# Substitutions in a minibinder against a bacterial cupin

The target is a bacterial cupin type-2 domain-containing protein.

Target sequence: MKKCVDYFKEAEFLEEALNKVTHIKTEELGSDVYYFKSGQVLDFHRHKSDQIFFVLKGEGTFYLEDQDGNTEQYDVRPGFSMLAPKTVWHKLVNTGSDELIAVQVTYLPTDLEQKK

Starting binder sequence: QTAIERFVERAKRAFARGEELEAFDAVENLIFQFPGDTTPVEELARERAGQPGAQRRLARAVLRQLQNQFYRSPEEIRELLASLERRL

Modelled complex:
Amino acid sequence: MKKCVDYFKEAEFLEEALNKVTHIKTEELGSDVYYFKSGQVLDFHRHKSDQIFFVLKGEGTFYLEDQDGNTEQYDVRPGFSMLAPKTVWHKLVNTGSDELIAVQVTYLPTDLEQKK
Amino acid sequence: QTAIERFVERAKRAFARGEELEAFDAVENLIFQFPGDTTPVEELARERAGQPGAQRRLARAVLRQLQNQFYRSPEEIRELLASLERRL
Repeated sequence: MKKCVDYFKEAEFLEEALNKVTHIKTEELGSDVYYFKSGQVLDFHRHKSDQIFFVLKGEGTFYLEDQDGNTEQYDVRPGFSMLAPKTVWHKLVNTGSDELIAVQVTYLPTDLEQKK
Repeated sequence: QTAIERFVERAKRAFARGEELEAFDAVENLIFQFPGDTTPVEELARERAGQPGAQRRLARAVLRQLQNQFYRSPEEIRELLASLERRL
């Protein structure tokens, strides 16, 4: 496990799917970086833990949907941070024309659930 | 080269180097992004047959993949695990 990571130097973008990489993880904290080519999607999912995303490069759209079907949508760019509250569905899309890099940090366990 | 092939290759290289975090991260990509296809993770588990800890963790990853899709009953999941253990 690395204790220091250069997310730009380590970046790898894939043609047919986004690239998720876990460089840093402890018993209590998890962190993933997501590398998106234009149009790639981290589709709706939720966790039992809160998650914070940070945009490092590019432009995207961050979506939230709660248990009652209420939705929120945010256009995001470098310097933005986004909260995915526990139990709330969230999705992140590279809606820009260039590469998107976003980092997520959360406390563990997450108990991932994908939306049907 | 497909994305599945890229993640399988990443997992195999990481396992060969003893980099367990990197290996299981690649497995998580397979589960999350290709939930309808358990074959890549099953083959990775079969290749680790001489390493019961890693093999058991890969079998659990297949089980989670099936549960996340909510198309399997607990009985079906138990039978799939037993079948996987026989093949591995």

Every structure and binding outcome here comes from computational prediction, not measurement.

## Trial 1: Q33K

Binder Q33, on helix 2, rests against target L18 and hydrogen bonds to its backbone. With lysine there, predicted affinity is far lower than for the starting design, which remains the current lead. No reliable binding mode emerges. Lysine may be a poor stand-in for a neutral amide at this backbone contact.

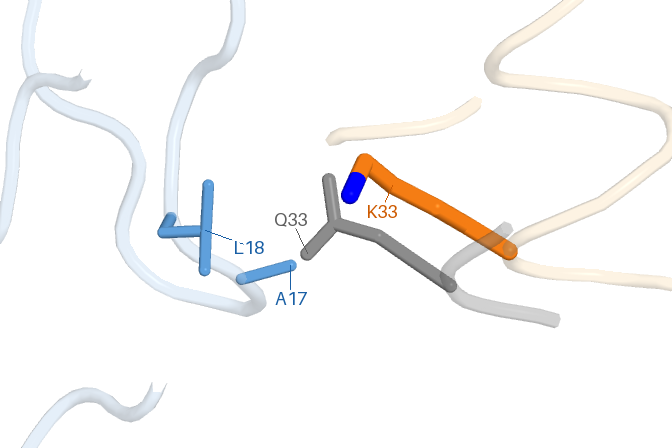
Q33K near target A17 and L18, with the old side chain gray, the new one orange and target residues blue. Only one of the repeated predictions is pictured each time, with dashes for its possible hydrogen bonds; the discussion ignores those that don't recur across predictions.

## Trial 2: E28T

E28, on the binder's helix 2, lies against target K20 and forms a salt bridge with it. Threonine is predicted to boost binding, so E28T becomes the current lead. T28 only grazes K20, but binder L21 now meets target T22, binder F34 meets target A17, and binder Q69 makes a backbone-to-backbone hydrogen bond with target L112. Since binder D25 already pairs with K20, a second acid may be dispensable.

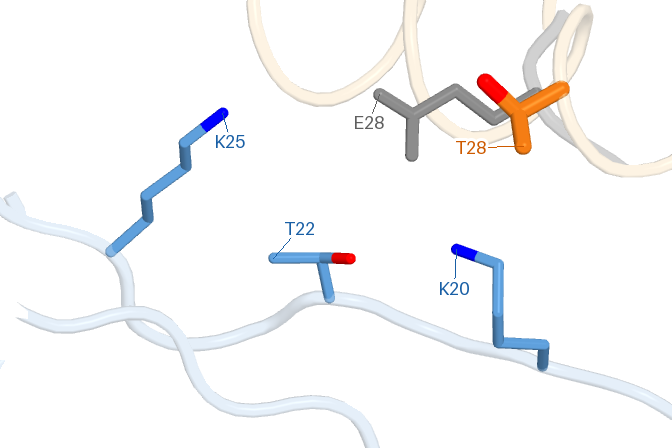
E28T with target K20, T22 and K25.

## Trial 3: D25S

Binder D25, on helix 2, forms a salt bridge with target K20, contacts V21 and T22, and hydrogen bonds to both the side chain and backbone of T22. It also sits near the like-charged target D32. Predicted affinity falls with serine, and the current lead stands. S25 still touches T22 and bonds to the K20 and T22 backbones, but losing the salt bridge and side-chain hydrogen bond probably outweighs any relief from repulsion.

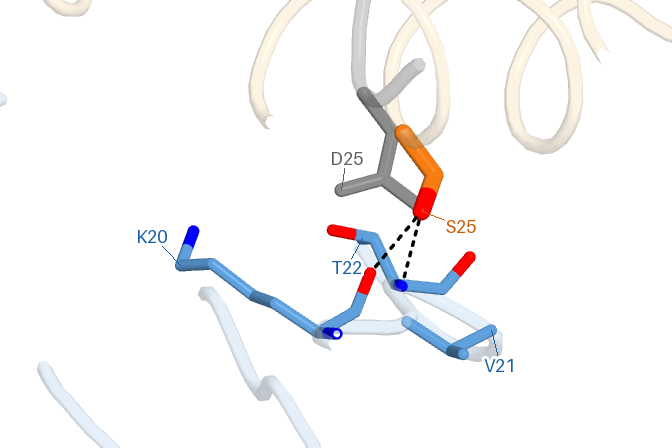
D25S with target K20, V21 and T22.

## Trial 4: N29S

One helical turn along, binder N29 leans on target K20 and hydrogen bonds to its backbone. The serine variant is expected to be a much weaker binder and is dropped. It has no dependable modelled placement; serine may be too short to reach the target strand as asparagine does.

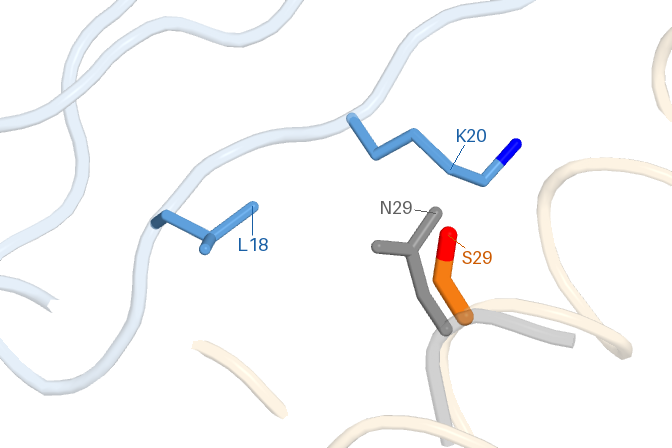
N29S with target L18 and K20.

## Trial 5: N68Y

N68, on the binder's helix 4, just brushes target D111. Tyrosine is predicted to destabilize the complex severely, leaving the current lead unchanged. The new ring lies against target P109, but that contact does not explain the loss.

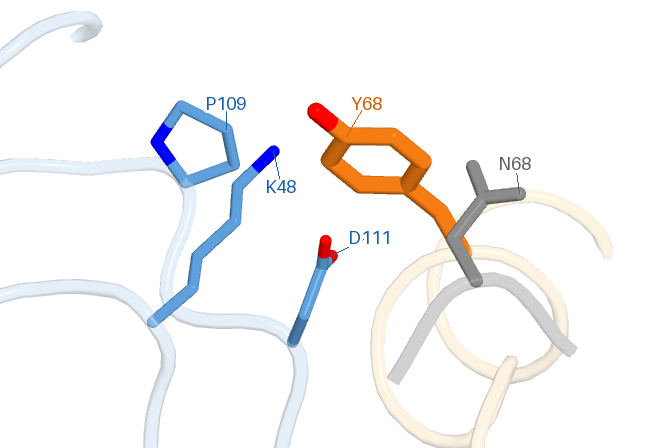
N68Y with target K48, P109 and D111.

## Trial 6: F32Q

Binder F32, on helix 2, nestles among target L42, H45, L112 and Q114, and its backbone hydrogen bonds to Q114. With glutamine, predicted affinity falls sharply, so F32 stays. Q32 touches L112 and Q114 and bonds to the latter, but loses L42 and H45, while binder N29 no longer rests on target K20. A polar amide probably cannot fill this partly hydrophobic site as the ring does.

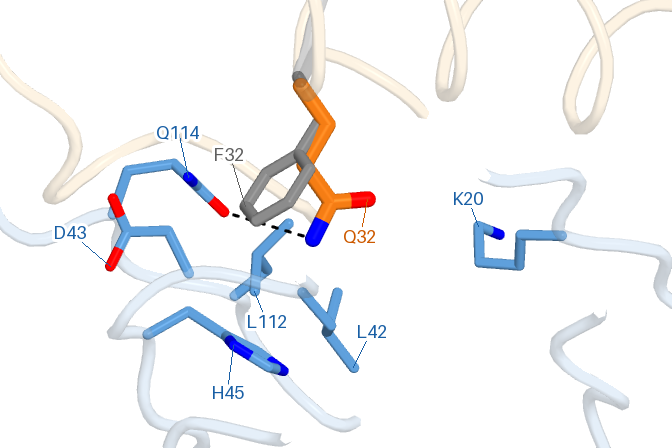
F32Q with target K20, L42, D43, H45, L112 and Q114.

## Trial 7: Q33F

Phenylalanine replaces the binder glutamine that touches target L18 and bonds to its backbone. This is predicted to diminish binding greatly and is not kept. F33 contacts target L18 and K20, binder N29 gains a hydrogen bond to K20, and binder R72 pairs with target D111. However, the bond to the L18 backbone is gone, as is binder F34's contact with target A17. Together with Q33K, this suggests that glutamine's hydrogen bond matters more than extra bulk.

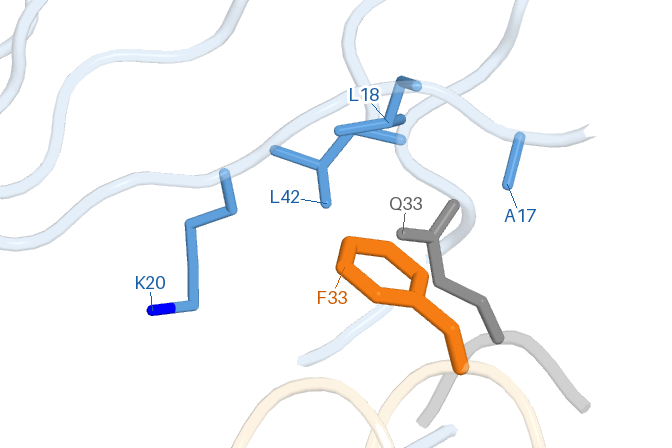
Q33F with target A17, L18, K20 and L42.

## Trial 8: F32E

Here glutamate replaces the binder ring held among target L42, H45, L112 and Q114. Predicted affinity is much lower, and the current lead holds. E32 only skims target K20, L112 and Q114, and binder Q69 loses its backbone bond to L112. A charge is likely costly among leucines, and it replaces little of the ring's packing.

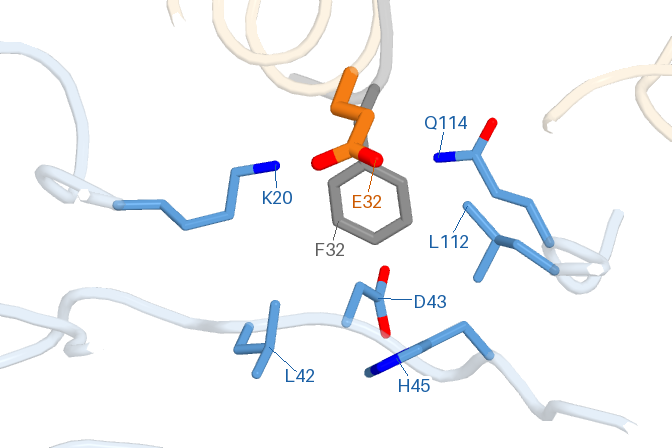
F32E with target K20, L42, D43, H45, L112 and Q114.

## Trial 9: F7Y+L21V+F24Y

Binder F7, on helix 1, sits against target L14. On helix 2, binder L21 contacts target T22 and K25, and binder F24 grazes that same lysine. The combination is expected to be a far weaker binder, and all three substitutions are discarded. No trustworthy complex is predicted. Added hydroxyls or the shorter valine could disturb packing, but their effects cannot be separated.

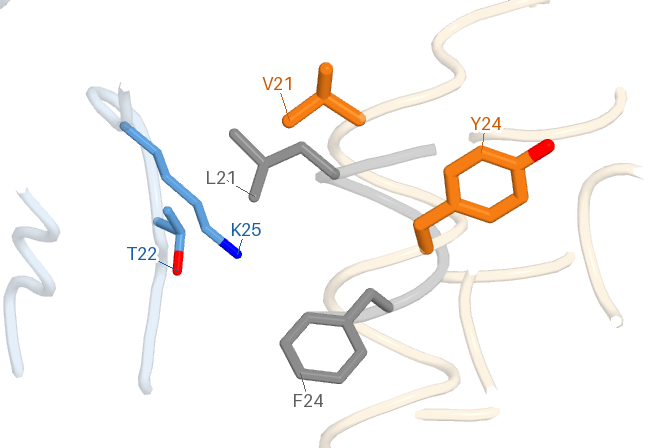
L21V and F24Y with target T22 and K25.

## Trial 10: R10Q

R10, on the binder's helix 1, forms a salt bridge with target E12 and a hydrogen bond with N19. Predicted affinity falls steeply with glutamine, so arginine is retained. Q10 makes no lasting contact, and binder N29 stops leaning on target K20. Binder T28, R72 and P74 pick up target K20, D111 and K116, respectively, but these apparently cannot replace arginine's reach and charge.

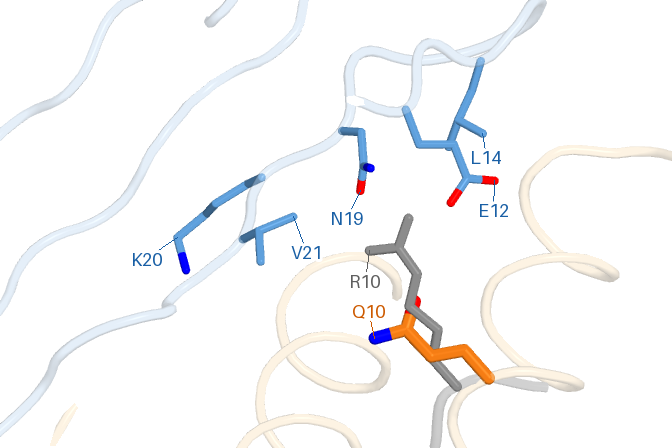
R10Q with target E12, L14, N19, K20 and V21.

## Trial 11: L21I+T28H+N68Y

Binder L21 contacts target T22 and K25, while binder T28 and N68 lightly touch target K20 and D111, respectively. Together, the substitutions are predicted to stabilize the complex, and this design becomes the current lead.

I21 keeps both contacts, H28 lies more fully against K20, and Y68 still only brushes D111. Binder Q69 gains a hydrogen bond to target T110. Better packing on K20 may help, but no single substitution can be credited. N68Y alone greatly lowered predicted affinity, so its effect seems to depend on the accompanying changes.

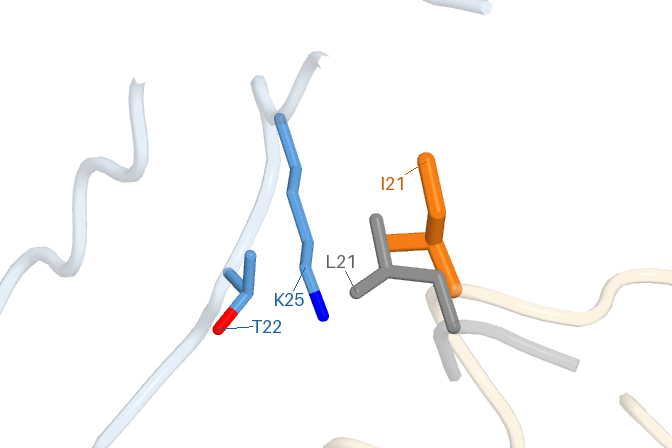
L21I with target T22 and K25.

## Trial 12: F32L

Leucine now takes the place of binder F32, which contacts target L42, H45, L112 and Q114. Predicted affinity is lower, and the current lead is kept. L32 touches target K20, L42, H45 and L112 and keeps the backbone bond to Q114, but the binder shifts. Its R64 gains a salt bridge with target D111, while its A3 loses a hydrogen bond to target E16 and its Q69 loses those to T110 and L112. Hydrophobicity alone seems insufficient; the ring's shape may help position the binder.

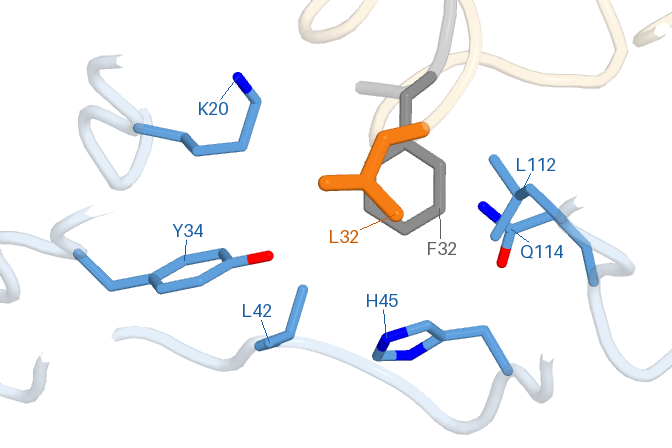
F32L with target K20, Y34, L42, H45, L112 and Q114.

## Trial 13: R72N

Binder R72, in a loop after helix 4, lies against target E113 and forms a salt bridge with it, but is also close to the positive target R46. With asparagine, predicted affinity rises, and R72N is carried forward as the current lead. N72 still touches E113 and hydrogen bonds to target D111, while binder R6 gains packing against target E12. A neutral amide plausibly suits this mixed-charge patch because it can bond to an acid without repelling R46.

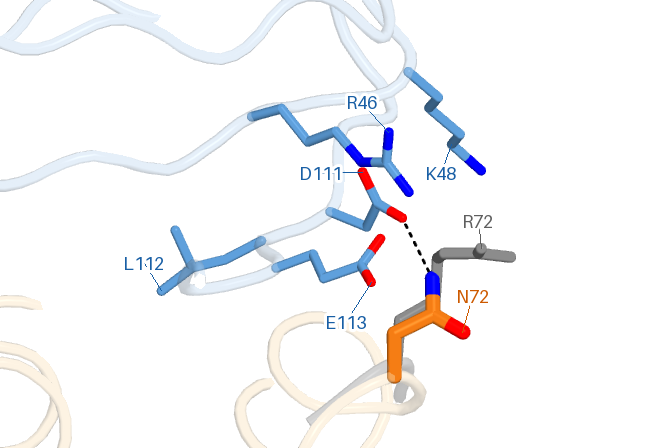
R72N with target R46, K48, D111, L112 and E113.

## Trial 14: S73T

The next binder loop residue, S73, makes glancing contact with target L112. Threonine is predicted to diminish binding, so serine stays. T73 has no persistent target contact, and binder Q69 no longer rests on target D111 and L112. The branched side chain may alter the loop enough to unsettle the end of helix 4.

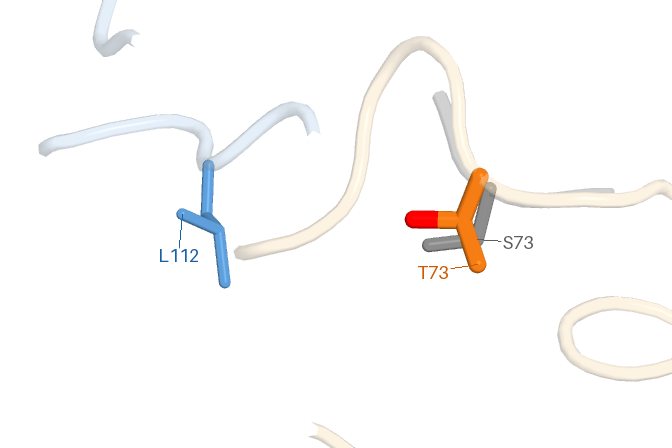
S73T with target L112.

## Trial 15: D25S+F32R+Q55N

Binder D25 engages target K20, V21 and T22, and binder F32 sits among target L42, H45, L112 and Q114. Binder Q55, on helix 4, has no stable target contact. The triple variant is expected to be a much weaker binder and is set aside. Its placement is too uncertain to read contacts from. Earlier trials make the changes at 25 and 32 the likely causes, though neither is isolated here.

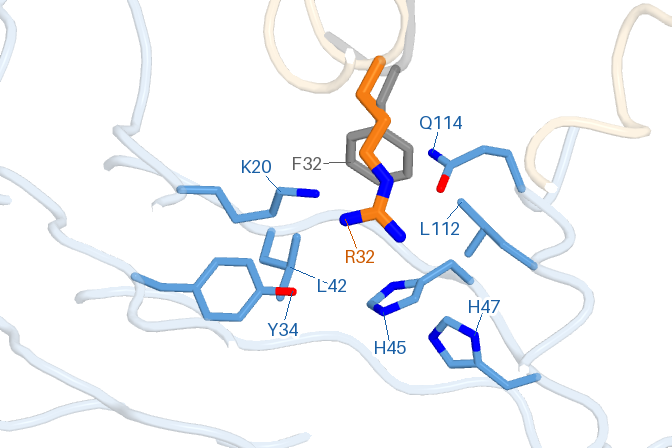
F32R with target K20, Y34, L42, H45, H47, L112 and Q114.

## Trial 16: F7I

Isoleucine replaces binder F7, whose ring rests on target L14. Predicted affinity is far lower, and the current lead is unchanged. No convincing binding mode is found. The flat ring may fit against L14, or support helix 1, in a way that a branched side chain cannot.

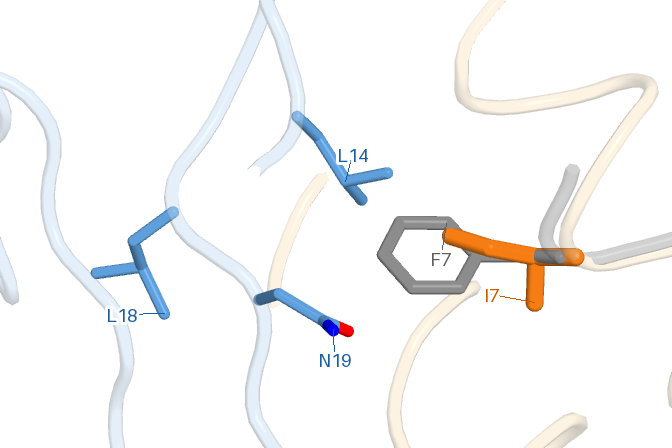
F7I with target L14, L18 and N19.

## Trial 17: D25S+H28E+F70L

Binder D25 and H28 both contact target K20, with D25 also engaging V21 and T22. Binder F70, on helix 4, lies against target L112. These substitutions are predicted to destabilize the complex greatly, and none is kept. S25 bonds to the K20 and T22 backbones, E28 forms a salt bridge with K20, and L70 hardly reaches L112. The binder shifts, its F32 losing target L42 and H45 and its R6 losing packing on target E12. In this combination, moving the acid from 25 to 28 apparently cannot preserve the fit.

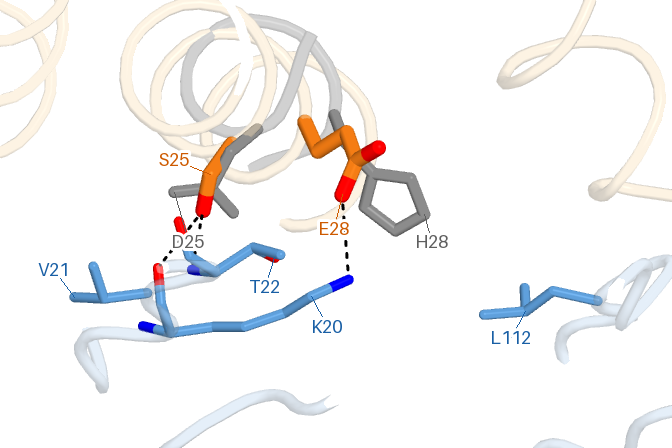
D25S and H28E with target K20, V21, T22 and L112.

## Trial 18: E22L+Q33R+Y68F

Binder E22, on helix 2, grazes target K2, binder Q33 touches target L18 and bonds to its backbone, and binder Y68 brushes target D111. Predicted affinity falls drastically, so the current lead stays. The complex cannot be modelled reliably. Q33R is a plausible cause given the other results at 33, but the other two substitutions may contribute.

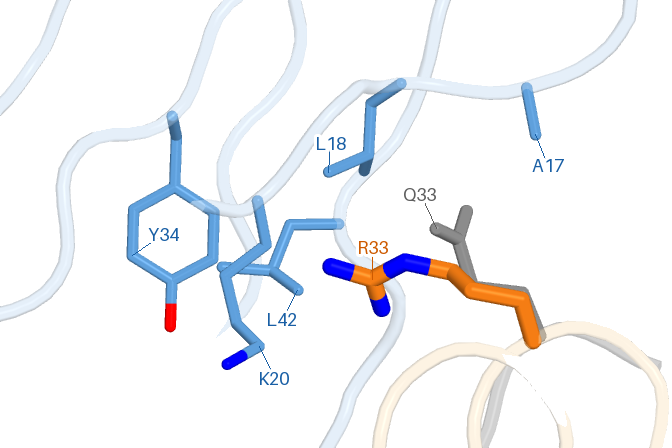
Q33R with target A17, L18, K20, Y34 and L42.

## What the predictions favor

The best design is the one from trial 13, carrying L21I+E28H+N68Y+R72N relative to the start. It is expected to be a much stronger binder than the starting design, and its interface is modelled with confidence.

Final binder sequence: QTAIERFVERAKRAFARGEEIEAFDAVHNLIFQFPGDTTPVEELARERAGQPGAQRRLARAVLRQLQYQFYNSPEEIRELLASLERRL

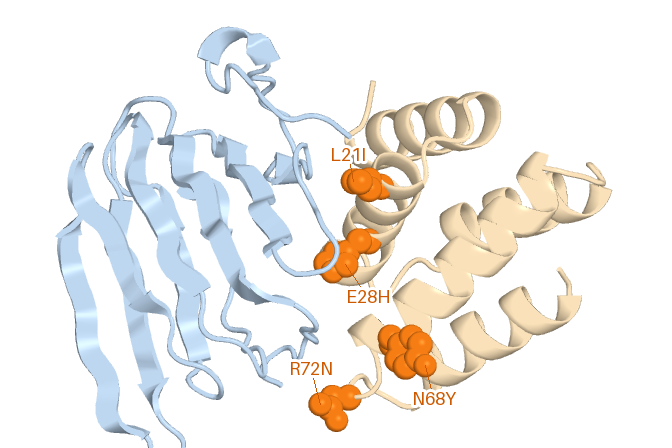
The final complex, with the target pale blue, the binder pale orange and side chains that differ from the start as orange spheres.

The predictions favor a binder whose helix 2 hydrogen bonds along target L18 to T22, using aspartate at binder position 25 and neutral amides at N29 and Q33. They also favor two phenylalanines: binder F32 among target L42, H45, L112 and Q114, and binder F7 against target L14. Binder R10 supplies a long, positive side chain that reaches target N19 and the K20 backbone in the final model.

Around this core, the predictions prefer threonine to glutamate at binder position 28, and accept histidine there in combination with I21 and Y68. Along target D111 to E113, they favor a neutral N72 and a small S73 on the binder, whose Q69 and F70 rest on target L112.

The changes to avoid, by these predictions, are shortening the binder's polar side chains at 10, 25 or 29, replacing its rings at 7 or 32, and putting a positive or aromatic residue at 33. A salt bridge is not automatically worth keeping: predicted affinity rises when those at binder positions 28 and 72 are given up.